Substitutions in an antibody Fv against Omega-protein

The target is Omega-protein from Enterobacteriaceae: MRKIRCLFVLRDGAAGVFLAANTFPKSRETRAPLVEELLSLPRPSAGKNCVILADAPQQDPEGNKTMVRFSRKTKQQYVSSEKDGKATGWSAFYVDGKWVEGKK

The starting Fv, numbered sequentially along each chain, is: VH: EVQLVESGAEVKKPGSSVKVSCKASGDTSNGVIISWVRQAPGQGLEWMGGILTVIDKTNYAQKFQGRVTITADESTSTAYMELSSLRSEDTAVYYCARERDDDVNDKNYDPDDDVWGQGTTVTVSS VL: QSALTQPASVSGSLGQSVTISCTGSSSDIGGQGSVSWYQQHPGKAPNLMIYDTIRASGVSNRFSGSKSGNTASLTISGLQAEDEADYYCSSYVGRTTLVFGGGTKLTVL

Computed backbone of the complex, before any changes:
């Protein structure tokens, strides 16, 4: 196995797919994974959501990397992109077996 | 800031339909959820349904399934709620609410982006 | 029938504090869900006061929201006459289904 960041592991929990500290619950630090990280990091067992999310676009149309998000209101995962720490406004959703771009 | 203006009050007969509009003014660029909530006289707030506009995904409360239709027209920044087969118990104030979607990791959420229309009184009487 | 349970009424004296509870399931209140609190004066549309723990612009810091387990709470300190209103909690349940509590009438004595 190539070098894996020992600080974070993929989880598929109540907040969807996210990265958690490998010492959880001692450290409760989490972050949103990049879509590309779903292809390279060890998946949790029964990680069906990881498989679906790993097939999401890895870049937006401008080439910014995409990351996994979780909507508190819709209770679903989606992907979005950032540039310089700010949201670009681009998103994509898994709808009826396909990844589709969100409308603007 | 965003403001929502609903269409005017309506008086309807039983068995007819009503279509209420909800027009947003101001910045409408964020991904949004439009909800329709009604309040009968002396009663609490009752969610009827909503639409996630970024993918045109609708969801309706089971009580209204088959009688309510919610749509959004992005070109005019207007959402619509149509309720068919009206009964006297449908007499209520009908509110639209526009909310931004929220992400667990979004530390910049602003509750002021969540706004309600002024309400549309619909009276159903014979 | 609401899946979110609020007391029908609460009361408090001027200058005191009250807490309004909103109880639901672990999926509706607990976890990564968020609870909104609305104030409604008679004849007016509801106004969003708090989303999760974040106050809307212009809402006094006398209003605070908290959550423990399956119960969200709205606490109003330093009660004033204008706080007399109906208060509703809400949360998204399942996919895009918004549920309101039954509402709580606050009386300021």
């Amino acid at each position: 196995m190539r070098k894996i960041r020992c600080l974070f592991v993929l989880r598929d929990g109540a907040a969807g797919v996210f990265l958690a500290a490998n010492t959880f619950p001692k450290s409760r630090e989490t972050r949103a994974p990049l879509v590309e990280e779903l292809l390279s990091l060890p998946r949790p067992s029964a990680g069906k959501n990881c498989v679906i999310l790993a097939d999401a676009p890895q870049q937006d149309p401008e080439g910014n990397k995409t990351m996994v998000r979780f909507s508190r209101k819709t209770k679903q995962q989606y992907v979005s992109s950032e540039k310089d720490g700010k949201a670009t406004g681009w998103s994509a959703f898994y709808v009826d077996g396909k990844w589709v771009e969100g409308k603007k | 800031e965003v403001q929502l203006v609903e269409s005017g009050a309506e008086v309807k007969k039983p068995g007819s339909s009503v279509k209420v509009s909800c027009k947003a003014s101001g910045d409408t660029s964020n991904g949004v959820i439009i909800s329709w909530v009604r309040q009968a006289p002396g009663q609490g707030l009752e969610w009827m349904g909503g639409i996630l506009t970024v993918i045109d995904k609708t969801n309706y409360a089971q009580k209204f399934q088959g009688r309510v239709t919610i749509t959004a027209d992005e070109s005019t920044s207007t959402a619509y709620m149509e309720l068919s087969s009206l009964r006297s118990e449908d007499t209520a104030v009908y509110y639209c609410a526009r909310e931004r979607d929220d992400d667990v990791n979004d530390k910049n959420y602003d509750p002021d982006d969540d706004v309600w229309g002024q309400g549309t009184t619909v009276t159903v009487s014979s | 029938q609401s899946a979110l349970t609020q007391p029908a009424s609460v009361s408090g004296s001027l200058g005191q504090s009250v807490t309004i509870s909103c109880t639901g399931s672990s999926s509706d209140i607990g976890g990564q869900g968020s609870v909104s609190w609305y104030q409604q004066h008679p004849g007016k549309a509801p106004n969003l006061m708090i989303y999760d723990t974040i106050r809307a612009s212009g809402v006094s810091n006398r209003f605070s929201g908290s959550k423990s387990g399956n119960t969200a709470s709205l606490t109003i300190s330093g009660l004033q006459a204008e706080d007399e209103a109906d208060y509703y909690c809400s949360s998204y349940v399942g996919r895009t289904t918004l549920v309101f509590g039954g509402g709580t009438k606050l009386t300021v004595l």

All structures and outcomes here are computed predictions and may not reflect real binding.

In the binder's heavy chain, H:Tyr109 of CDR-H3 hydrogen-bonds to the target's Lys73 (target residues carry no prefix). Does tryptophan in its place make the Fv bind better? No, it is predicted to bind worse. The variant cannot be placed reliably on the target, but tryptophan lacks the hydroxyl and its larger ring may fit poorly beside the lysine.

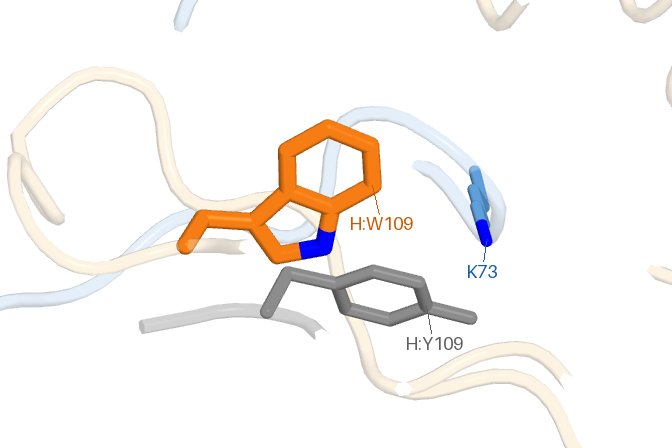
Tryptophan (orange) in place of H:Tyr109 (gray), with the target's Lys73 in blue. The close-ups each come from a single predicted structure, whose polar contacts are dashed; the text follows the consensus of the predictions, so the two can differ.

H:Asp103 forms a salt bridge with Arg69 and a hydrogen bond to the Phe70 backbone, while the light chain's L:Ser27 has no lasting contact. Is glycine in place of both a gain or a loss? A predicted loss. No dependable complex emerges. Removing the carboxylate is a plausible cause, though the two substitutions cannot be separated.

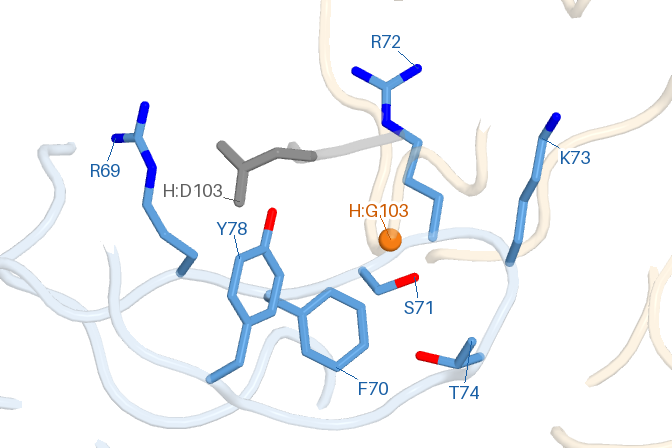
Glycine in place of H:Asp103, laid onto the earlier pose, with target residues including Arg69 and Phe70.

H:Glu99 grazes Lys73, and L:Tyr92 of CDR-L3 lies against it. Is glutamine in place of H:Glu99, with valine in place of L:Tyr92, an improvement? No, a computed regression. The binding geometry is uncertain, and either the lost negative charge or the exchange of a ring for a branched side chain could be responsible.

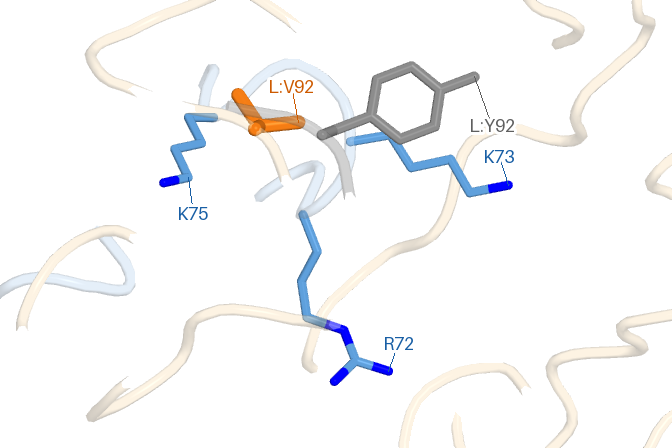
Valine in place of L:Tyr92, with the target's Arg72, Lys73 and Lys75.

The framework residue L:Tyr51 also rests against Lys73. Does a variant with glutamate in place of L:Tyr51 and glutamine in place of L:Tyr92 at least match the parent, the best design so far? No, its predicted binding falls short. Its contacts are unresolved, but a possible charge pair apparently cannot make up for two lost rings.

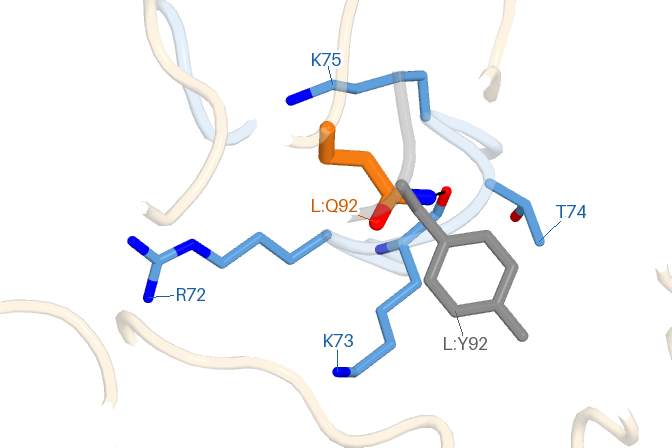
Glutamine in place of L:Tyr92, with the target's Arg72 through Lys75.

L:Asp52 of CDR-L2 forms a salt bridge with Arg72. Does tyrosine in its place strengthen binding? No, modelled binding stays about the same, and the parent is kept. The tyrosine finds no consistent partner, which suggests that this salt bridge is dispensable.

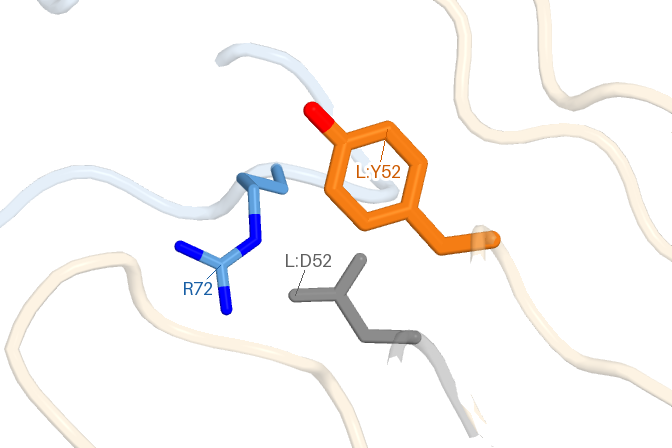
Tyrosine in place of L:Asp52, with the target's Arg72.

H:Val104 touches Phe70 and Arg72 and shares a backbone hydrogen bond with Phe70. Is isoleucine in its place a gain or a loss? Seemingly neither: the prediction is a wash, and valine stays. Isoleucine keeps the backbone bond and the Arg72 contact while trading side-chain packing with Phe70 for Ala15, probably an even exchange.

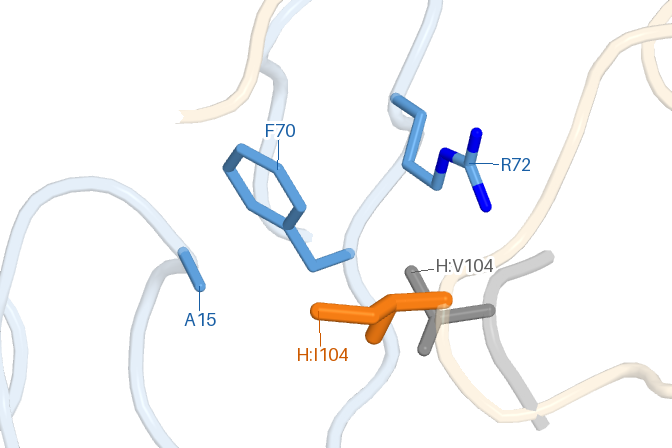
Isoleucine in place of H:Val104, with the target's Ala15, Phe70 and Arg72.

Is glutamine in place of L:Tyr92, the ring against Lys73, an improvement on its own? No, a predicted regression. There is no trustworthy structure to inspect, but this substitution does harm even with L:Tyr51 intact. The flexible amide may give up the ring's packing and offer nothing in return.

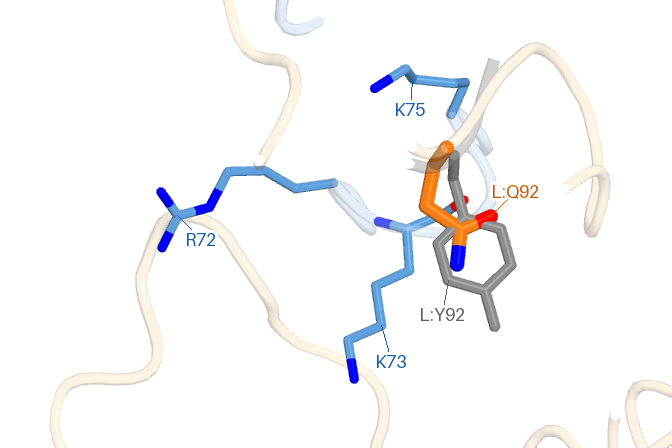
Glutamine in place of L:Tyr92, with the target's Arg72, Lys73 and Lys75.

Does glycine in place of L:Tyr92, at the same contact with Lys73, at least equal the parent? Yes, it is predicted to surpass it, and becomes the new parent. The backbones of L:Gly92 and L:Ser27 now hydrogen-bond to Lys75, and H:Leu52 meets Phe93. Lys73 gains packing from H:Glu99 but loses it from H:Ile33 and H:Asp102. Removing the side chain may let the loops settle differently, a compensation glutamine would not offer.

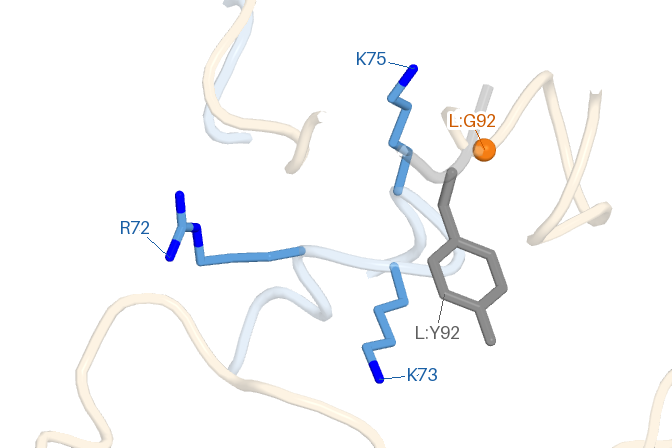
Glycine in place of L:Tyr92, with the target's Arg72, Lys73 and Lys75.

H:Lys57 of CDR-H2 only brushes Asp96. Does tyrosine in its place make the Fv bind better? No, expected binding is about the same, so lysine stays. The ring lies against Val95 and H:Ile55 reaches Val100, but H:Glu99 loses its salt bridge with Lys73 and L:Ser27 its bond to Lys75. The gains and losses may cancel.

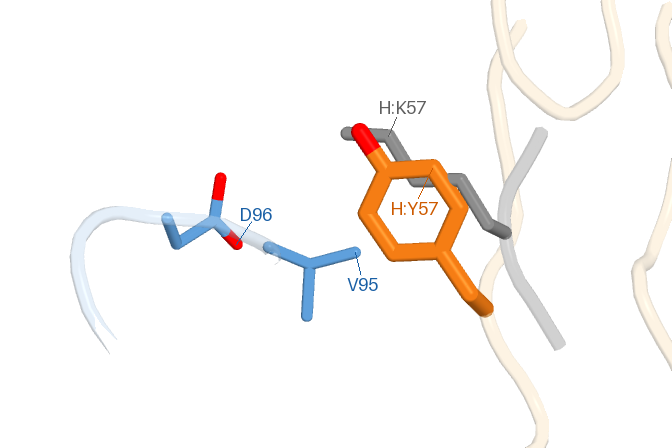
Tyrosine in place of H:Lys57, with the target's Val95 and Asp96.

H:Asp103 engages Arg69 and the Phe70 backbone, while L:Arg95 of CDR-L3 leans on Gln76. Is leucine in place of H:Asp103, with glutamine in place of L:Arg95, a gain or a loss? A large predicted loss, with no clear binding mode. Both variants lacking H:Asp103 do worse, hinting that its polar contacts matter, but each carries a second substitution.

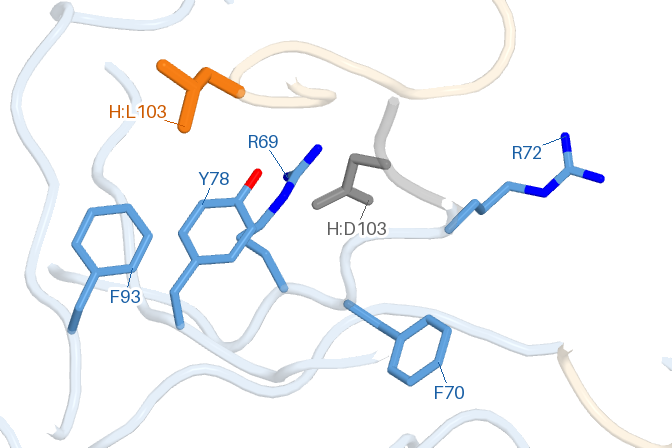
Leucine in place of H:Asp103, laid onto the earlier pose, with target residues including Arg69, Phe70 and Arg72.

H:Asp102 holds Arg72 through a salt bridge, packing and a backbone hydrogen bond. Is glycine in its place an improvement? No, a severe regression in computed binding. The new contacts cannot be read reliably. Glycine removes the charge and probably loosens the stretch of CDR-H3 that pairs with the target's backbone.

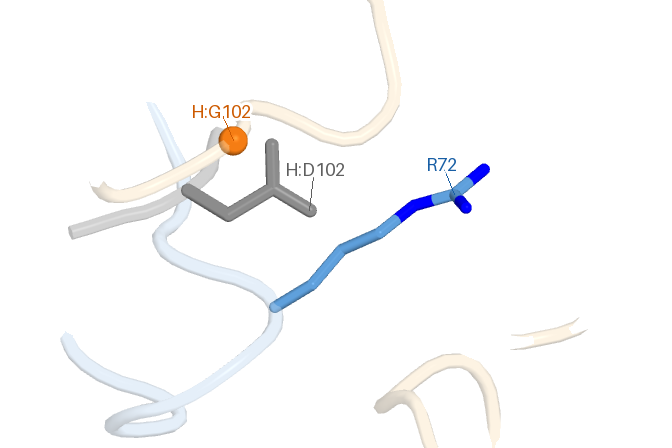
Glycine in place of H:Asp102, with the target's Arg72.

L:Gly92 bonds to Lys75 through its backbone. Is a variant with phenylalanine in its place at least as good as the parent? No, it is predicted to fall short. The ring lies against Lys73, but the Lys75 bond disappears, as does the packing of H:Leu52 with Phe93 and of H:Glu99 with Lys73. In this parent, bulk seems to undo the arrangement glycine allows.

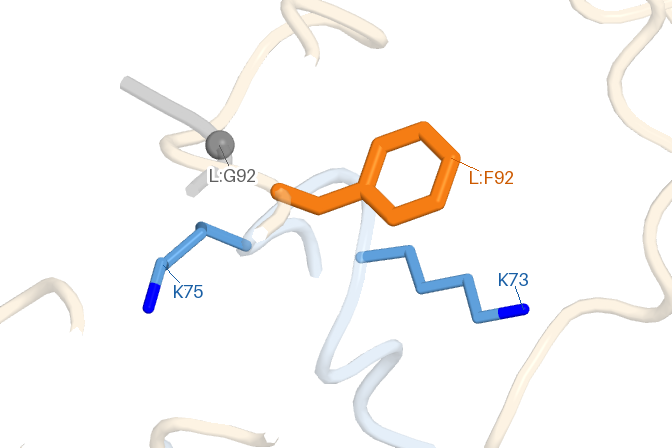
Phenylalanine in place of L:Gly92, with the target's Lys73 and Lys75.

L:Thr97 sits against Lys73 and Thr74. Does arginine in its place improve binding? No, modelled binding is far worse, and the Fv has no well-defined position on the target. A long, positive side chain likely crowds this spot and is repelled by the basic run of Arg72, Lys73 and Lys75.

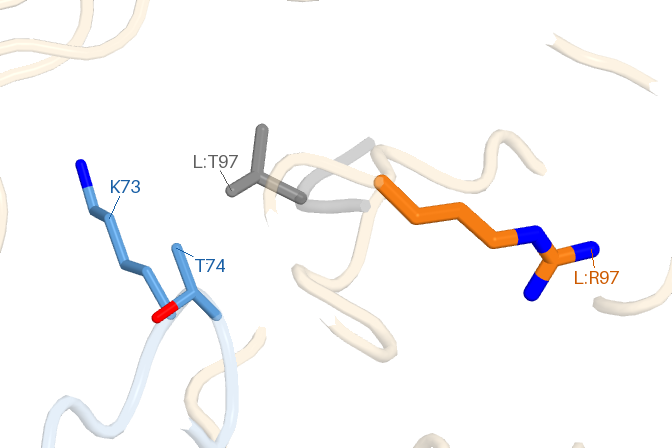
Arginine in place of L:Thr97, with the target's Lys73 and Thr74.

H:Gly31 of CDR-H1 makes no stable contact, and L:Arg95 touches Gln76. Is isoleucine in place of H:Gly31, with tryptophan in place of L:Arg95, a gain or a loss? A predicted gain, and both are carried forward. Each new side chain meets Tyr78 and Phe93, and the tryptophan also covers Thr74 and Gln76. Elsewhere, H:Lys57 gains a salt bridge with Asp96. Burying the target's aromatic patch probably helps, though neither substitution can be credited alone.

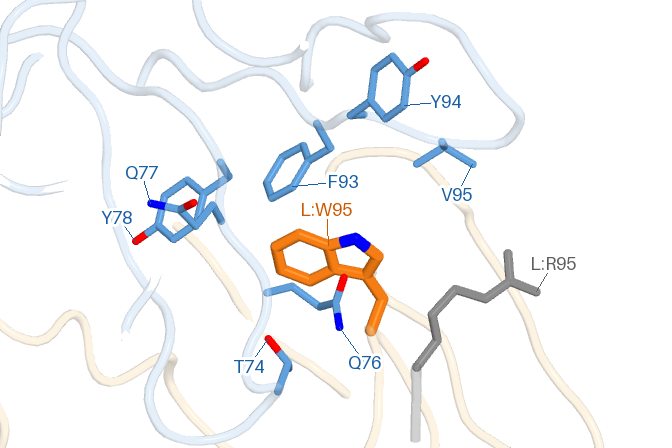
Tryptophan in place of L:Arg95, the old binder laid onto the new pose, with target residues including Thr74, Gln76, Tyr78 and Phe93.

L:Gly94 shares a backbone hydrogen bond with Thr74. Is serine in its place an improvement? No, predicted binding is neither better nor worse, and glycine stays. Serine loses the bond and only skims Thr74 and Gln76, so that bond appears to contribute little.

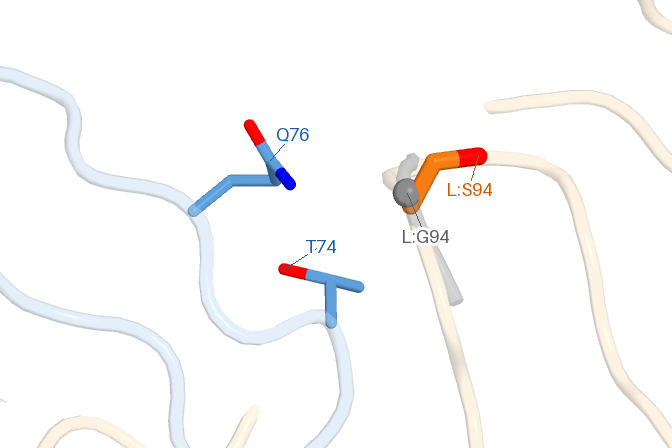
Serine in place of L:Gly94, with the target's Thr74 and Gln76.

In the present parent, the L:Gly92 backbone bonds to Lys73 and Lys75. Does phenylalanine in its place at least match this parent? Yes, it surpasses it in predicted binding and is kept. The ring rests against Lys73 and Thr74, while H:Asp101 leaves Tyr78 and bonds to the backbone of Arg72 and Lys73. The same substitution loses without H:Ile31 and L:Trp95, so that pair may seat the Fv in a way that accommodates the ring.

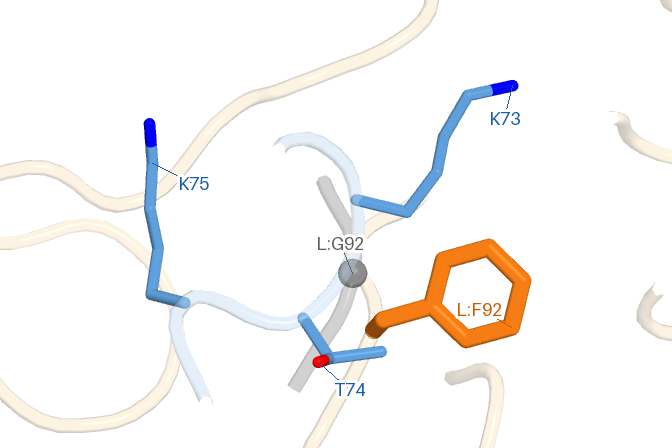
Phenylalanine in place of L:Gly92, with the target's Lys73, Thr74 and Lys75.

The best design carries H:Ile31, L:Phe92 and L:Trp95. It is predicted to bind far better than the start, with moderate confidence in the modelled interface.

Its sequence is: VH: EVQLVESGAEVKKPGSSVKVSCKASGDTSNIVIISWVRQAPGQGLEWMGGILTVIDKTNYAQKFQGRVTITADESTSTAYMELSSLRSEDTAVYYCARERDDDVNDKNYDPDDDVWGQGTTVTVSS VL: QSALTQPASVSGSLGQSVTISCTGSSSDIGGQGSVSWYQQHPGKAPNLMIYDTIRASGVSNRFSGSKSGNTASLTISGLQAEDEADYYCSSFVGWTTLVFGGGTKLTVL

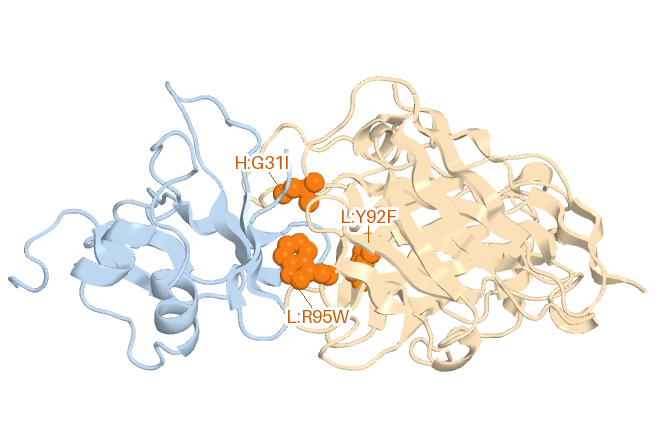
The final complex, with the target pale blue, the binder pale orange and side chains that differ from the start as orange spheres.

The predictions favor an acidic CDR-H3 along the target's basic stretch from Arg69 to Lys75. H:Asp102 opposite Arg72 has the clearest support, and H:Asp103 near Arg69 probably matters too. H:Glu99 and H:Asp114 pair with Lys73, and H:Tyr109 and L:Tyr51 lie against Arg72 and Lys73. Either valine or isoleucine at H:104 preserves the backbone bond to Phe70.

They also favor hydrophobic cover over Tyr78, Phe93 and Val95, supplied by H:Ile31 and L:Trp95 together, alongside H:Leu52, H:Val54 and H:Ile55. Position L:92 depends on its surroundings, preferring phenylalanine when H:Ile31 and L:Trp95 are present and glycine when they are absent. The substitutions tried at L:52, H:57 and L:94 make little difference. The predictions argue against glycine at H:102, tryptophan at H:109, glutamine at L:92, and a bulky positive side chain at L:97 beside Lys73.